The target is LafX, from Aeromonas simiae: MKLNEHQAKVGQQLRALSQRLLIQARNGGWSAVQALDVTLAATARRLAKDPELWQALEPVRQIIRAEHAEARELCRIEMERSLKVWQAMRRQSEGLRAYEEVAGI

The starting binder is a nanobody, numbered sequentially along its chain: QVQLQESGGGVVGPGGSLRLACAFSGRTSSIIIVAWFRQTPGEERDFVAAIHFLADTTSYGDFVEGRFTITRDNAKNTVNLQMNFLKPEDTADYYCAALVVGGGGGYETYWGQGTQVTVSS

Here is the predicted structure of the unmutated complex.
């Protein structure tokens, strides 16, 4: 189905936001990912109020769903990894203190 | 890279309050955790509080006992530490630190210069 000029422009806007979000997620720009996610969600919510437009955008929305799923998985991996690094650093400090108490130093 | 600067330290009586700020600049979009530590000369650092920017979670050292609150202000690029019911034992240099995602998936740690908090009896 061919998009009219308005629908094509709106689809391109959504794609640009999604692509920027994924690029930032791949590069560790998490503050930008969060800001872009808010913007993408608000934009999609506004467009979804027009059922004809929203249905016409389905091919674009499928691409965006895949890109957003990748970004979410990268985010999950990042949270898991960073928490482990943080916990290891904190345990090292706390473990050293606990050893001193046990050893009577 | 990332630059951190603490402010808000000073002298206060027991039971008083202070609010520390950690302002960050530079490549701030890659900050993942900001934390406060404190240190007395000749002693090891004590963990005070941390906020994880992605998980949106906070944690505190046991000695805090609910007296301190760490918050993030995205508009100002700051993390703040509200310290209430201060005790002489809280006297220390307070440092903020940031865990930053580096290239290749590694992490880099940046430290501020510290701000002195003195609680005089």
């Amino acid at each position: 189905m061919k998009l009219n000029e308005h629908q094509a422009k709106v689809g391109q806007q959504l794609r640009a936001l999604s692509q920027r979000l994924l690029i930032q997620a791949r590069n560790g720009g998490w503050s930008a990912v969060q800001a872009l996610d808010v913007t993408l969600a608000a934009t999609a919510r506004r467009l979804a109020k027009d059922p004809e437009l929203w249905q016409a955008l389905e091919p674009v929305r499928q691409i965006i769903r895949a890109e957003h799923a990748e970004a979410r998985e990268l985010c999950r991996i990042e949270m898991e990894r960073s928490l482990k690094v943080w916990q290891a650093m904190r345990r090292q400090s706390e473990g050293l203190r606990a050893y001193e108490e046990v050893a009577g130093i | 890279q990332v630059q951190l600067q603490e402010s808000g330290g000073g002298v206060v009586g027991p039971g008083g309050s202070l609010r520390l700020a950690c302002a960050f600049s530079g490549r701030t979009s890659s900050i993942i955790i900001v934390a406060w530590f404190r240190q007395t000369p000749g002693e090891e650092r004590d963990f005070v509080a941390a906020i994880h920017f992605l998980a949106d979670t906070t944690s505190y050292g046991d000695f805090v006992e609910g007296r301190f609150t760490i918050t993030r202000d995205n508009a100002k690029n700051t993390v703040n530490l509200q310290m209430n019911f201060l005790k002489p034992e809280d006297t220390a240099d307070y440092y903020c630190a940031a865990l930053v995602v580096g290239g290749g998936g590694g992490y880099e740690t940046y430290w501020g210069q510290g701000t002195q908090v003195t609680v005089s009896s």

Every structure and outcome here comes from computer prediction, with nothing measured at the bench.

We begin with Y107S, in the binder's CDR3. This tyrosine lies against the target's E78, R81, S82 and V85, hydrogen bonding to E78 and the S82 backbone. When Y107S is introduced into the starting design, our current lead, predicted binding declines. The model cannot place the variant with confidence. Serine keeps a hydroxyl, but probably lacks the reach and surface to cover this stretch of helix.

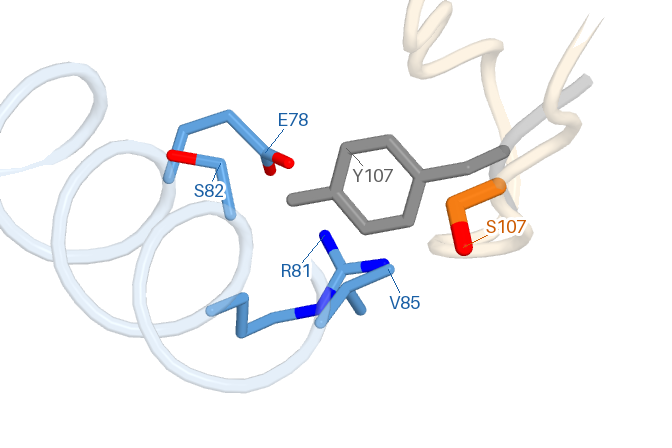
Y107S beside target E78, R81, S82 and V85, with the old side chain gray, the new one orange and target residues blue. Dashes in these pictures mark polar contacts in a single prediction; a bond that most other predictions lack is treated as absent in the text.

Next is L99Y+V101M, both in CDR3. Binder L99 rests on target V85, while V101 only grazes target W30 and E78. The model suggests that the pair leaves affinity lower than before. No reliable pose emerges. Both side chains grow, so crowding is plausible, but we cannot say which mutation is responsible.

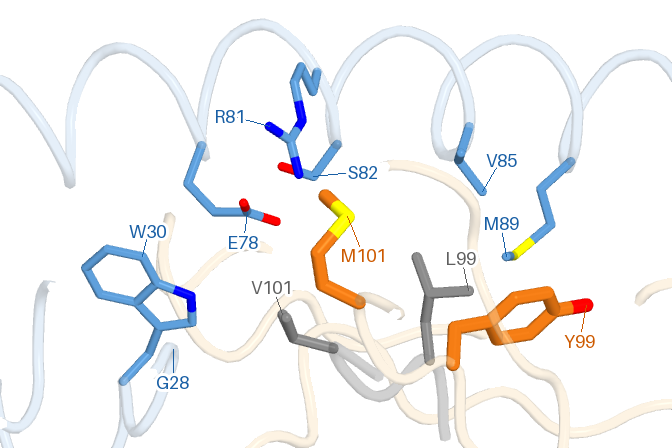
L99Y+V101M near target W30, E78, V85 and M89.

In CDR2 we try H52K+F53T. Binder H52 sits against target M79 and L83 and hydrogen bonds to S82, while the F53 backbone bonds to target Q34. According to the prediction, these mutations make the binder far worse at holding the target. Its placement becomes uncertain. A flexible, charged lysine may suit this partly greasy patch poorly, though losing the phenylalanine could also matter.

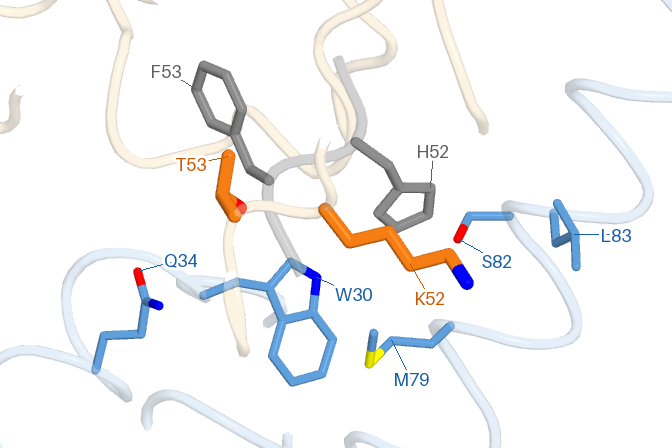
H52K+F53T with target Q34, M79, S82 and L83.

I32Y+S59V pairs a CDR1 residue that leans on target W30 and E78 with a CDR2 residue that has no consistent contact. Swap in both and the binder is predicted to end up much weaker. There is no trustworthy pose to inspect. Tyrosine may be too bulky for the isoleucine's place, but its effect cannot be separated from the valine's.

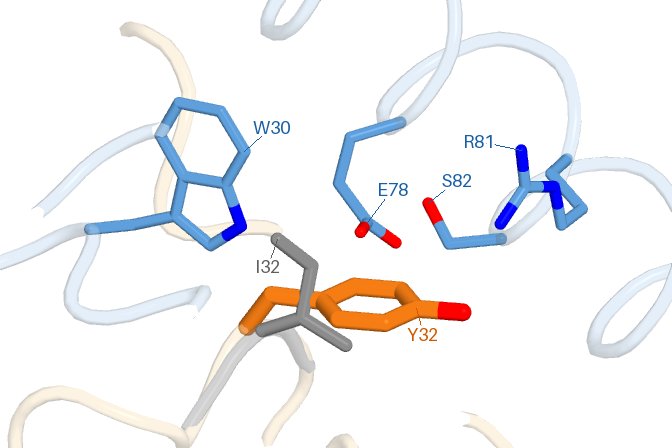
I32Y, laid onto the earlier design's pose, near target W30, E78, R81 and S82.

The L54Y+L99V variant is also built from the current lead, where CDR2's L54 nestles among target W30, C75, E78 and M79, and binder L99 meets target V85. It is predicted to be by far the weaker binder. The model settles on no clear arrangement. One leucine grows and the other shrinks, and either could spoil a close fit.

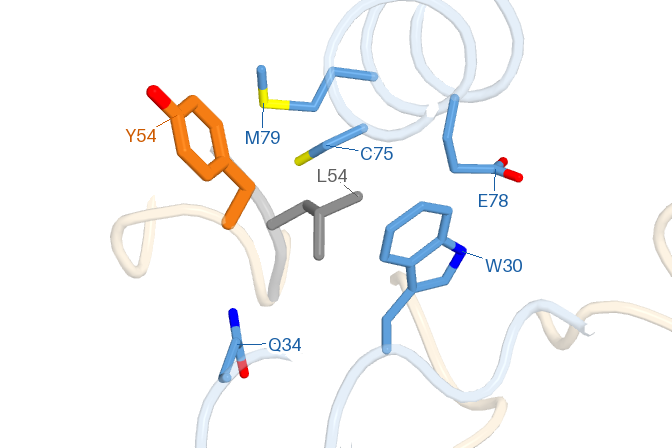
L54Y, laid onto the earlier design's pose, among target W30, C75, E78 and M79.

H52R changes only the histidine that touches target M79, S82 and L83. When it is introduced, computed binding declines sharply. Again the pose is unresolved, but this time one mutation accounts for the loss. Together with the lysine variant, it suggests that a long, positive side chain cannot replace a compact ring able to both pack and hydrogen bond.

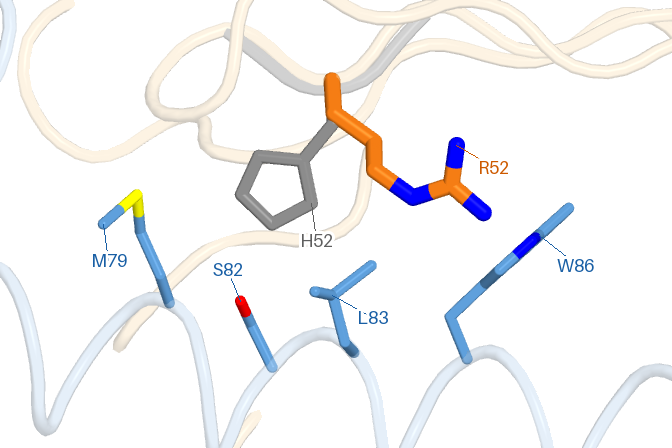
H52R, laid onto the earlier design's pose, beside target M79, S82, L83 and W86.

L54G removes the binder side chain that sits among target W30, C75, E78 and M79. The model suggests that this leaves affinity far lower than before. No dependable complex forms in the prediction. Glycine would leave a largely hydrophobic hollow empty, and may loosen CDR2 as well.

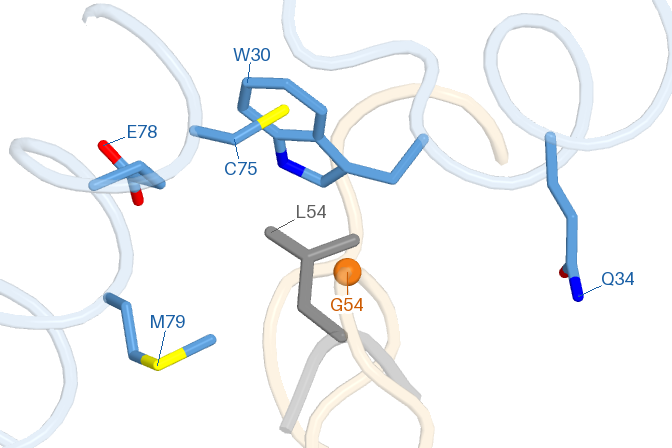
L54G with target W30, C75, E78 and M79.

L54V+Y107D alters that same leucine along with the tyrosine lying on target E78, R81, S82 and V85. According to the prediction, the pair makes the binder much worse at holding the target. The binding position is left in doubt. Valine has less reach, and aspartate replaces a ring with a negative charge near target E78. Either could hurt.

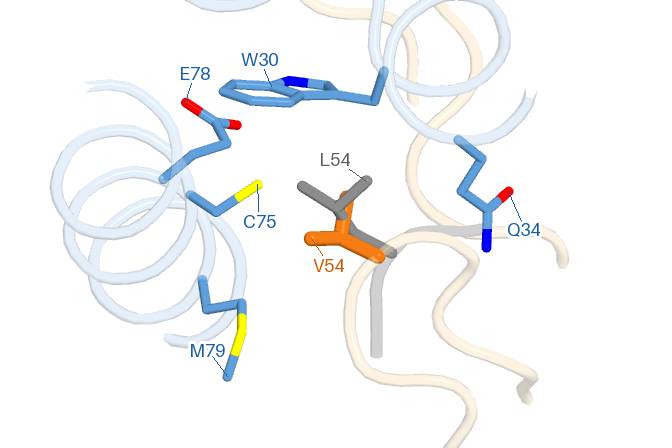
L54V among target W30, C75, E78 and M79.

Back in CDR3, L99P+G105S changes the leucine on target V85 and a glycine that brushes target R81. Swap these in and the binder is expected to end up weaker. The model offers no firm pose. Adding proline and removing glycine both restrict the backbone, so the loop may struggle to take its binding shape.

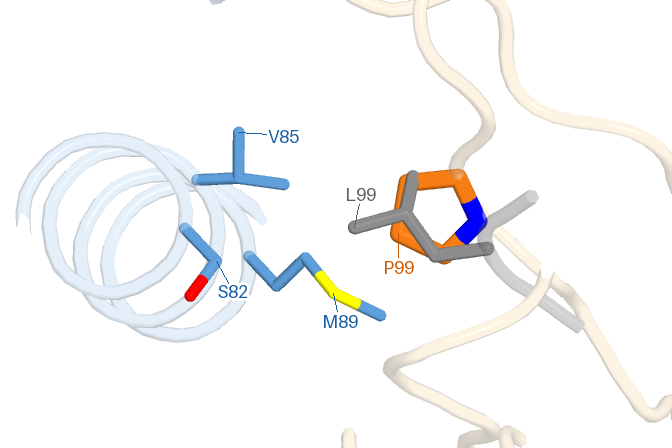
L99P near target S82, V85 and M89.

The L54T variant changes only the leucine facing target W30, C75, E78 and M79. It is predicted to bind far more weakly than the current lead. It too lacks a convincing pose. Threonine is shorter and more polar. With glycine, valine and tyrosine also appearing in poorer variants, this site seems to want leucine's particular size and shape, although only glycine and threonine are tested alone.

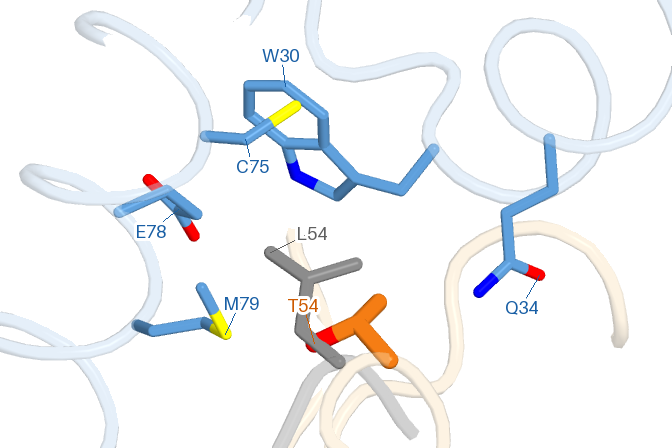
L54T facing target W30, C75, E78 and M79.

Now consider S29D+T57I. In CDR1, S29 makes a backbone-to-backbone hydrogen bond with target W30, while T57 in CDR2 has no lasting contact. When the pair is introduced, predicted binding improves, and this becomes the current lead. D29 keeps that bond, adds another to the target's S31 backbone, and packs against G29 and S31. I57 reaches target W86. The pose shifts: binder H52 and S59 also meet W86, A35 and F37 leave it, F47 gains target M89, and I32 loses target E78. Closer backbone pairing and hydrophobic cover for the tryptophan could both contribute.

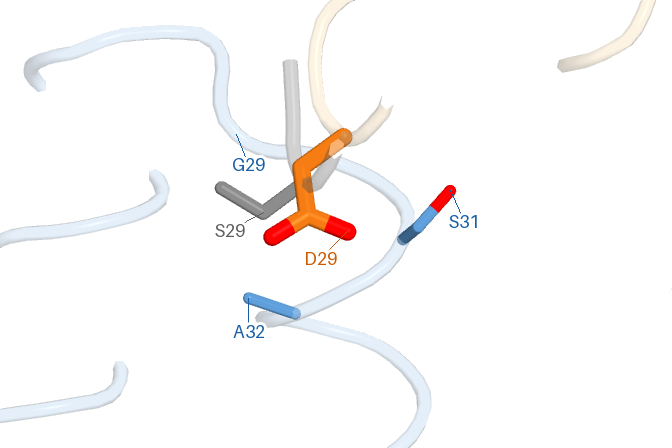
S29D beside target G29, S31 and A32.

On this new lead, I32P replaces a CDR1 isoleucine that rests on target W30. The model suggests that it leaves affinity much lower than before. The complex can no longer be placed reliably. Proline may distort the loop that pairs with the target's backbone. Like the earlier tyrosine, it also gives up isoleucine's shape.

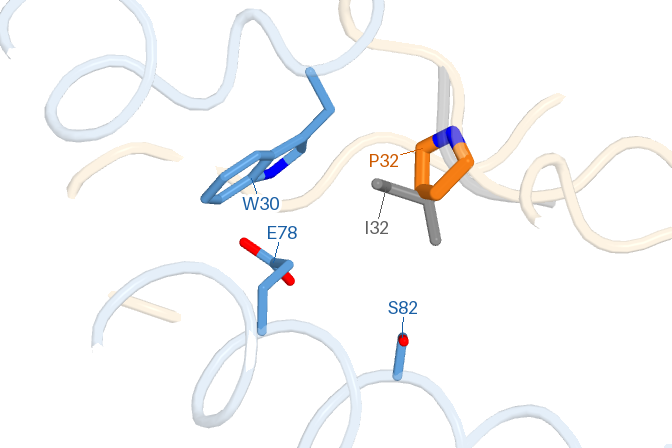
I32P, laid onto the earlier design's pose, near target W30, E78 and S82.

T109K changes a CDR3 residue with no regular target contact. According to the prediction, it makes the binder better at holding the target, so we carry it forward. The lysine makes no steady contact either, though binder framework residue R72 gains a hydrogen bond to target S31. The effect may be indirect, and the contacts do not really explain it.

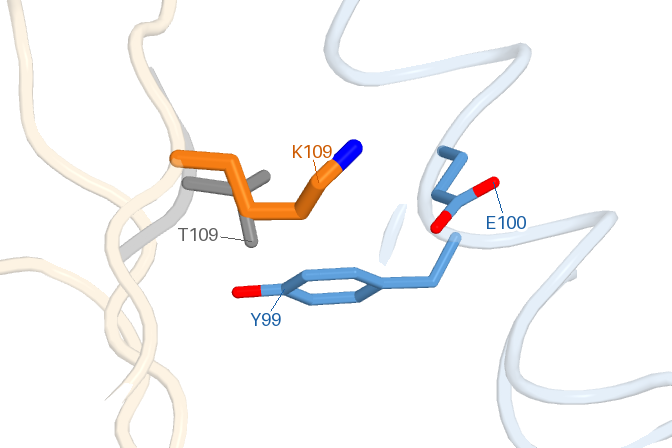
T109K with target Y99 and E100.

In S30G+I51R, CDR1's S30 starts out hydrogen bonded to the target's G28 backbone, and CDR2's I51 just skims target W86. Swap in the pair and the modelled binder ends up weaker. G30 only grazes target G28 and G29, and R51 stays marginal. Binder D29 trades its packing on target S31 for a hydrogen bond, and R72 loses its bond there. CDR1 may be less well anchored, or arginine may disturb the base of CDR2.

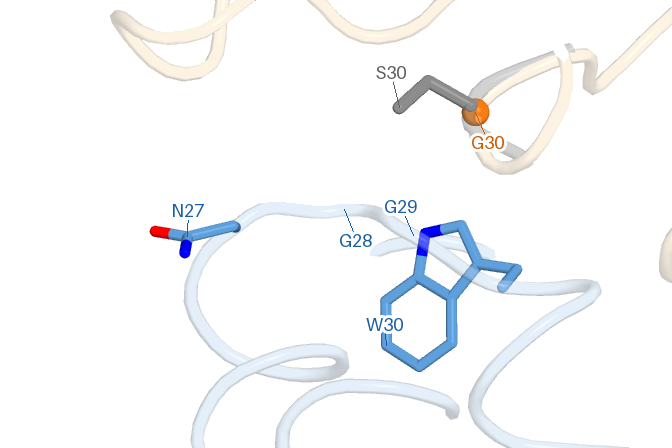
S30G beside target N27, G28, G29 and W30.

The Y107F variant removes just a hydroxyl. In the current lead, this tyrosine hydrogen bonds to target E78, R81 and the S82 backbone, while packing along that helix through V85. The variant is predicted to be by far the weaker binder. Phenylalanine keeps the packing and even adds target A103, but the hydrogen bonds vanish, and D29 and R72 lose contacts with target S31. Taken with the serine result, this implies that the site needs a hydroxyl held out on a ring.

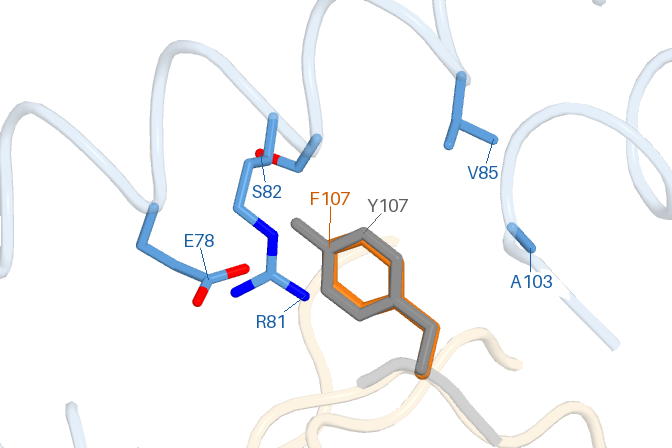
Y107F with target E78, R81, S82, V85 and A103.

S30H+A35I changes the serine bonded to the target's G28 backbone and a CDR1 alanine that scarcely reaches target M89. When both are introduced, computed binding improves, giving us a new lead. H30 bonds to the target's N27 backbone and lies against G28 and G29, while I35 packs on target Y99. Binder H52 gains packing on target S82, though A55 and S59 lose theirs on target M79 and R90. Both larger side chains plausibly fill unused space, and glycines leave room for a ring to approach, but neither mutation can take sole credit.

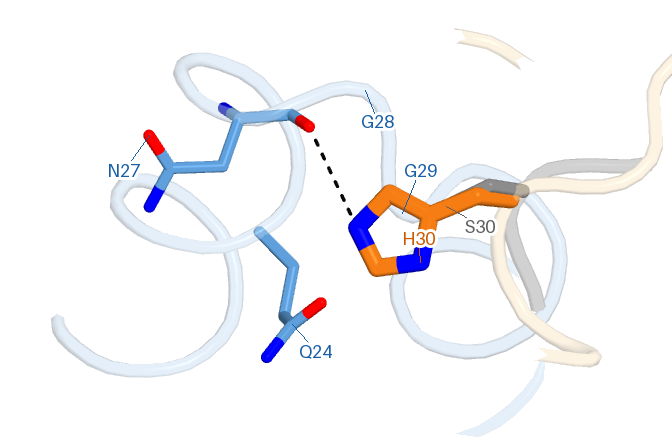
S30H near target Q24, N27, G28 and G29.

With I51V+A97P, we change a CDR2 residue at the fringe of target W86 and a CDR3 residue with no stable contact. The model suggests that affinity stays about where it was, so the lead is unchanged. V51 remains peripheral, and P97 lightly touches target Y99. The binder's A98 backbone gains a bond to Y99, and A55 and S59 recover their packing. Extra contacts evidently need not bring a predicted gain.

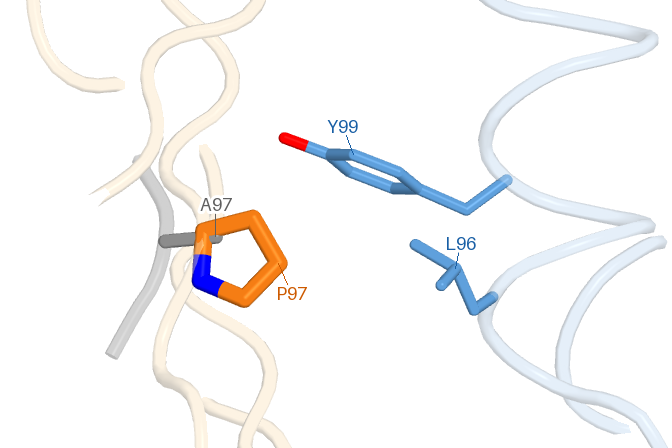
A97P near target L96 and Y99.

I33F+I57L changes isoleucines in CDR1 and CDR2 that both lie against target W86. According to the prediction, the binder is no better or worse at holding the target, and we keep the current lead. F33 spreads across target V85, W86 and M89, whereas L57 only grazes L83 and W86. Nearby contacts reshuffle, with binder S59 leaving W86. Gains on one side may offset losses on the other.

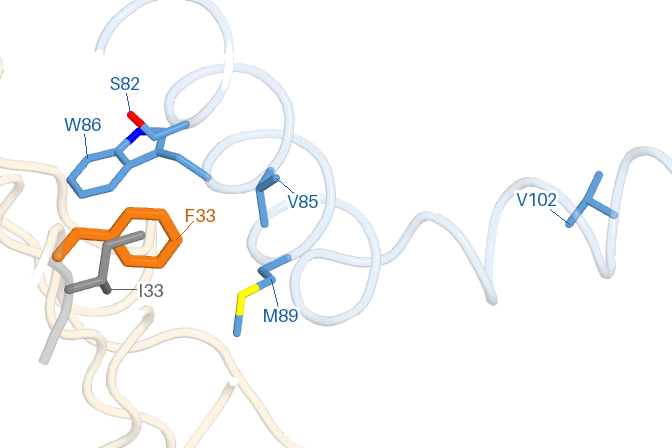
I33F with target S82, V85, W86 and M89.

The best design overall carries S29D+S30H+A35I+T57I+T109K. It has a confidently modelled interface and is predicted to bind far better than the start.

Its sequence is: QVQLQESGGGVVGPGGSLRLACAFSGRTDHIIIVIWFRQTPGEERDFVAAIHFLADITSYGDFVEGRFTITRDNAKNTVNLQMNFLKPEDTADYYCAALVVGGGGGYEKYWGQGTQVTVSS

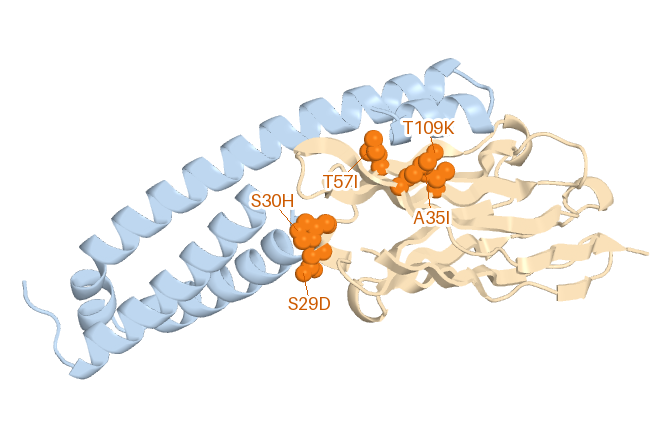
The final complex, with the target pale blue, the binder pale orange and the side chains that differ from the start as orange spheres.

So what does LafX want from a binder? The predictions favor leucine at binder position 54, filling the hollow formed by target W30, C75, E78 and M79. They favor tyrosine at 107, with its ring along the helix and its hydroxyl bonding to target E78 and R81. They also favor histidine at 52, against target S82 and W86, and isoleucine at 32.

Around these anchors, the favored design covers target W86 with the binder's hydrophobic I33, A50 and I57, and meets target Y99 with I35. Binder D29 and H30 follow the target's N27 to S31 stretch, hydrogen bonding to its backbone. The evidence for D29, H30, I35 and I57 comes from paired mutations, while K109 helps on its own for reasons that remain unclear.

The predictions argue against long, positive side chains at binder position 52, small or polar ones at 54, proline at 32, and any loss of the ring or hydroxyl at 107. Leucine at 99 is also safest left alone, though it is only ever changed alongside another residue.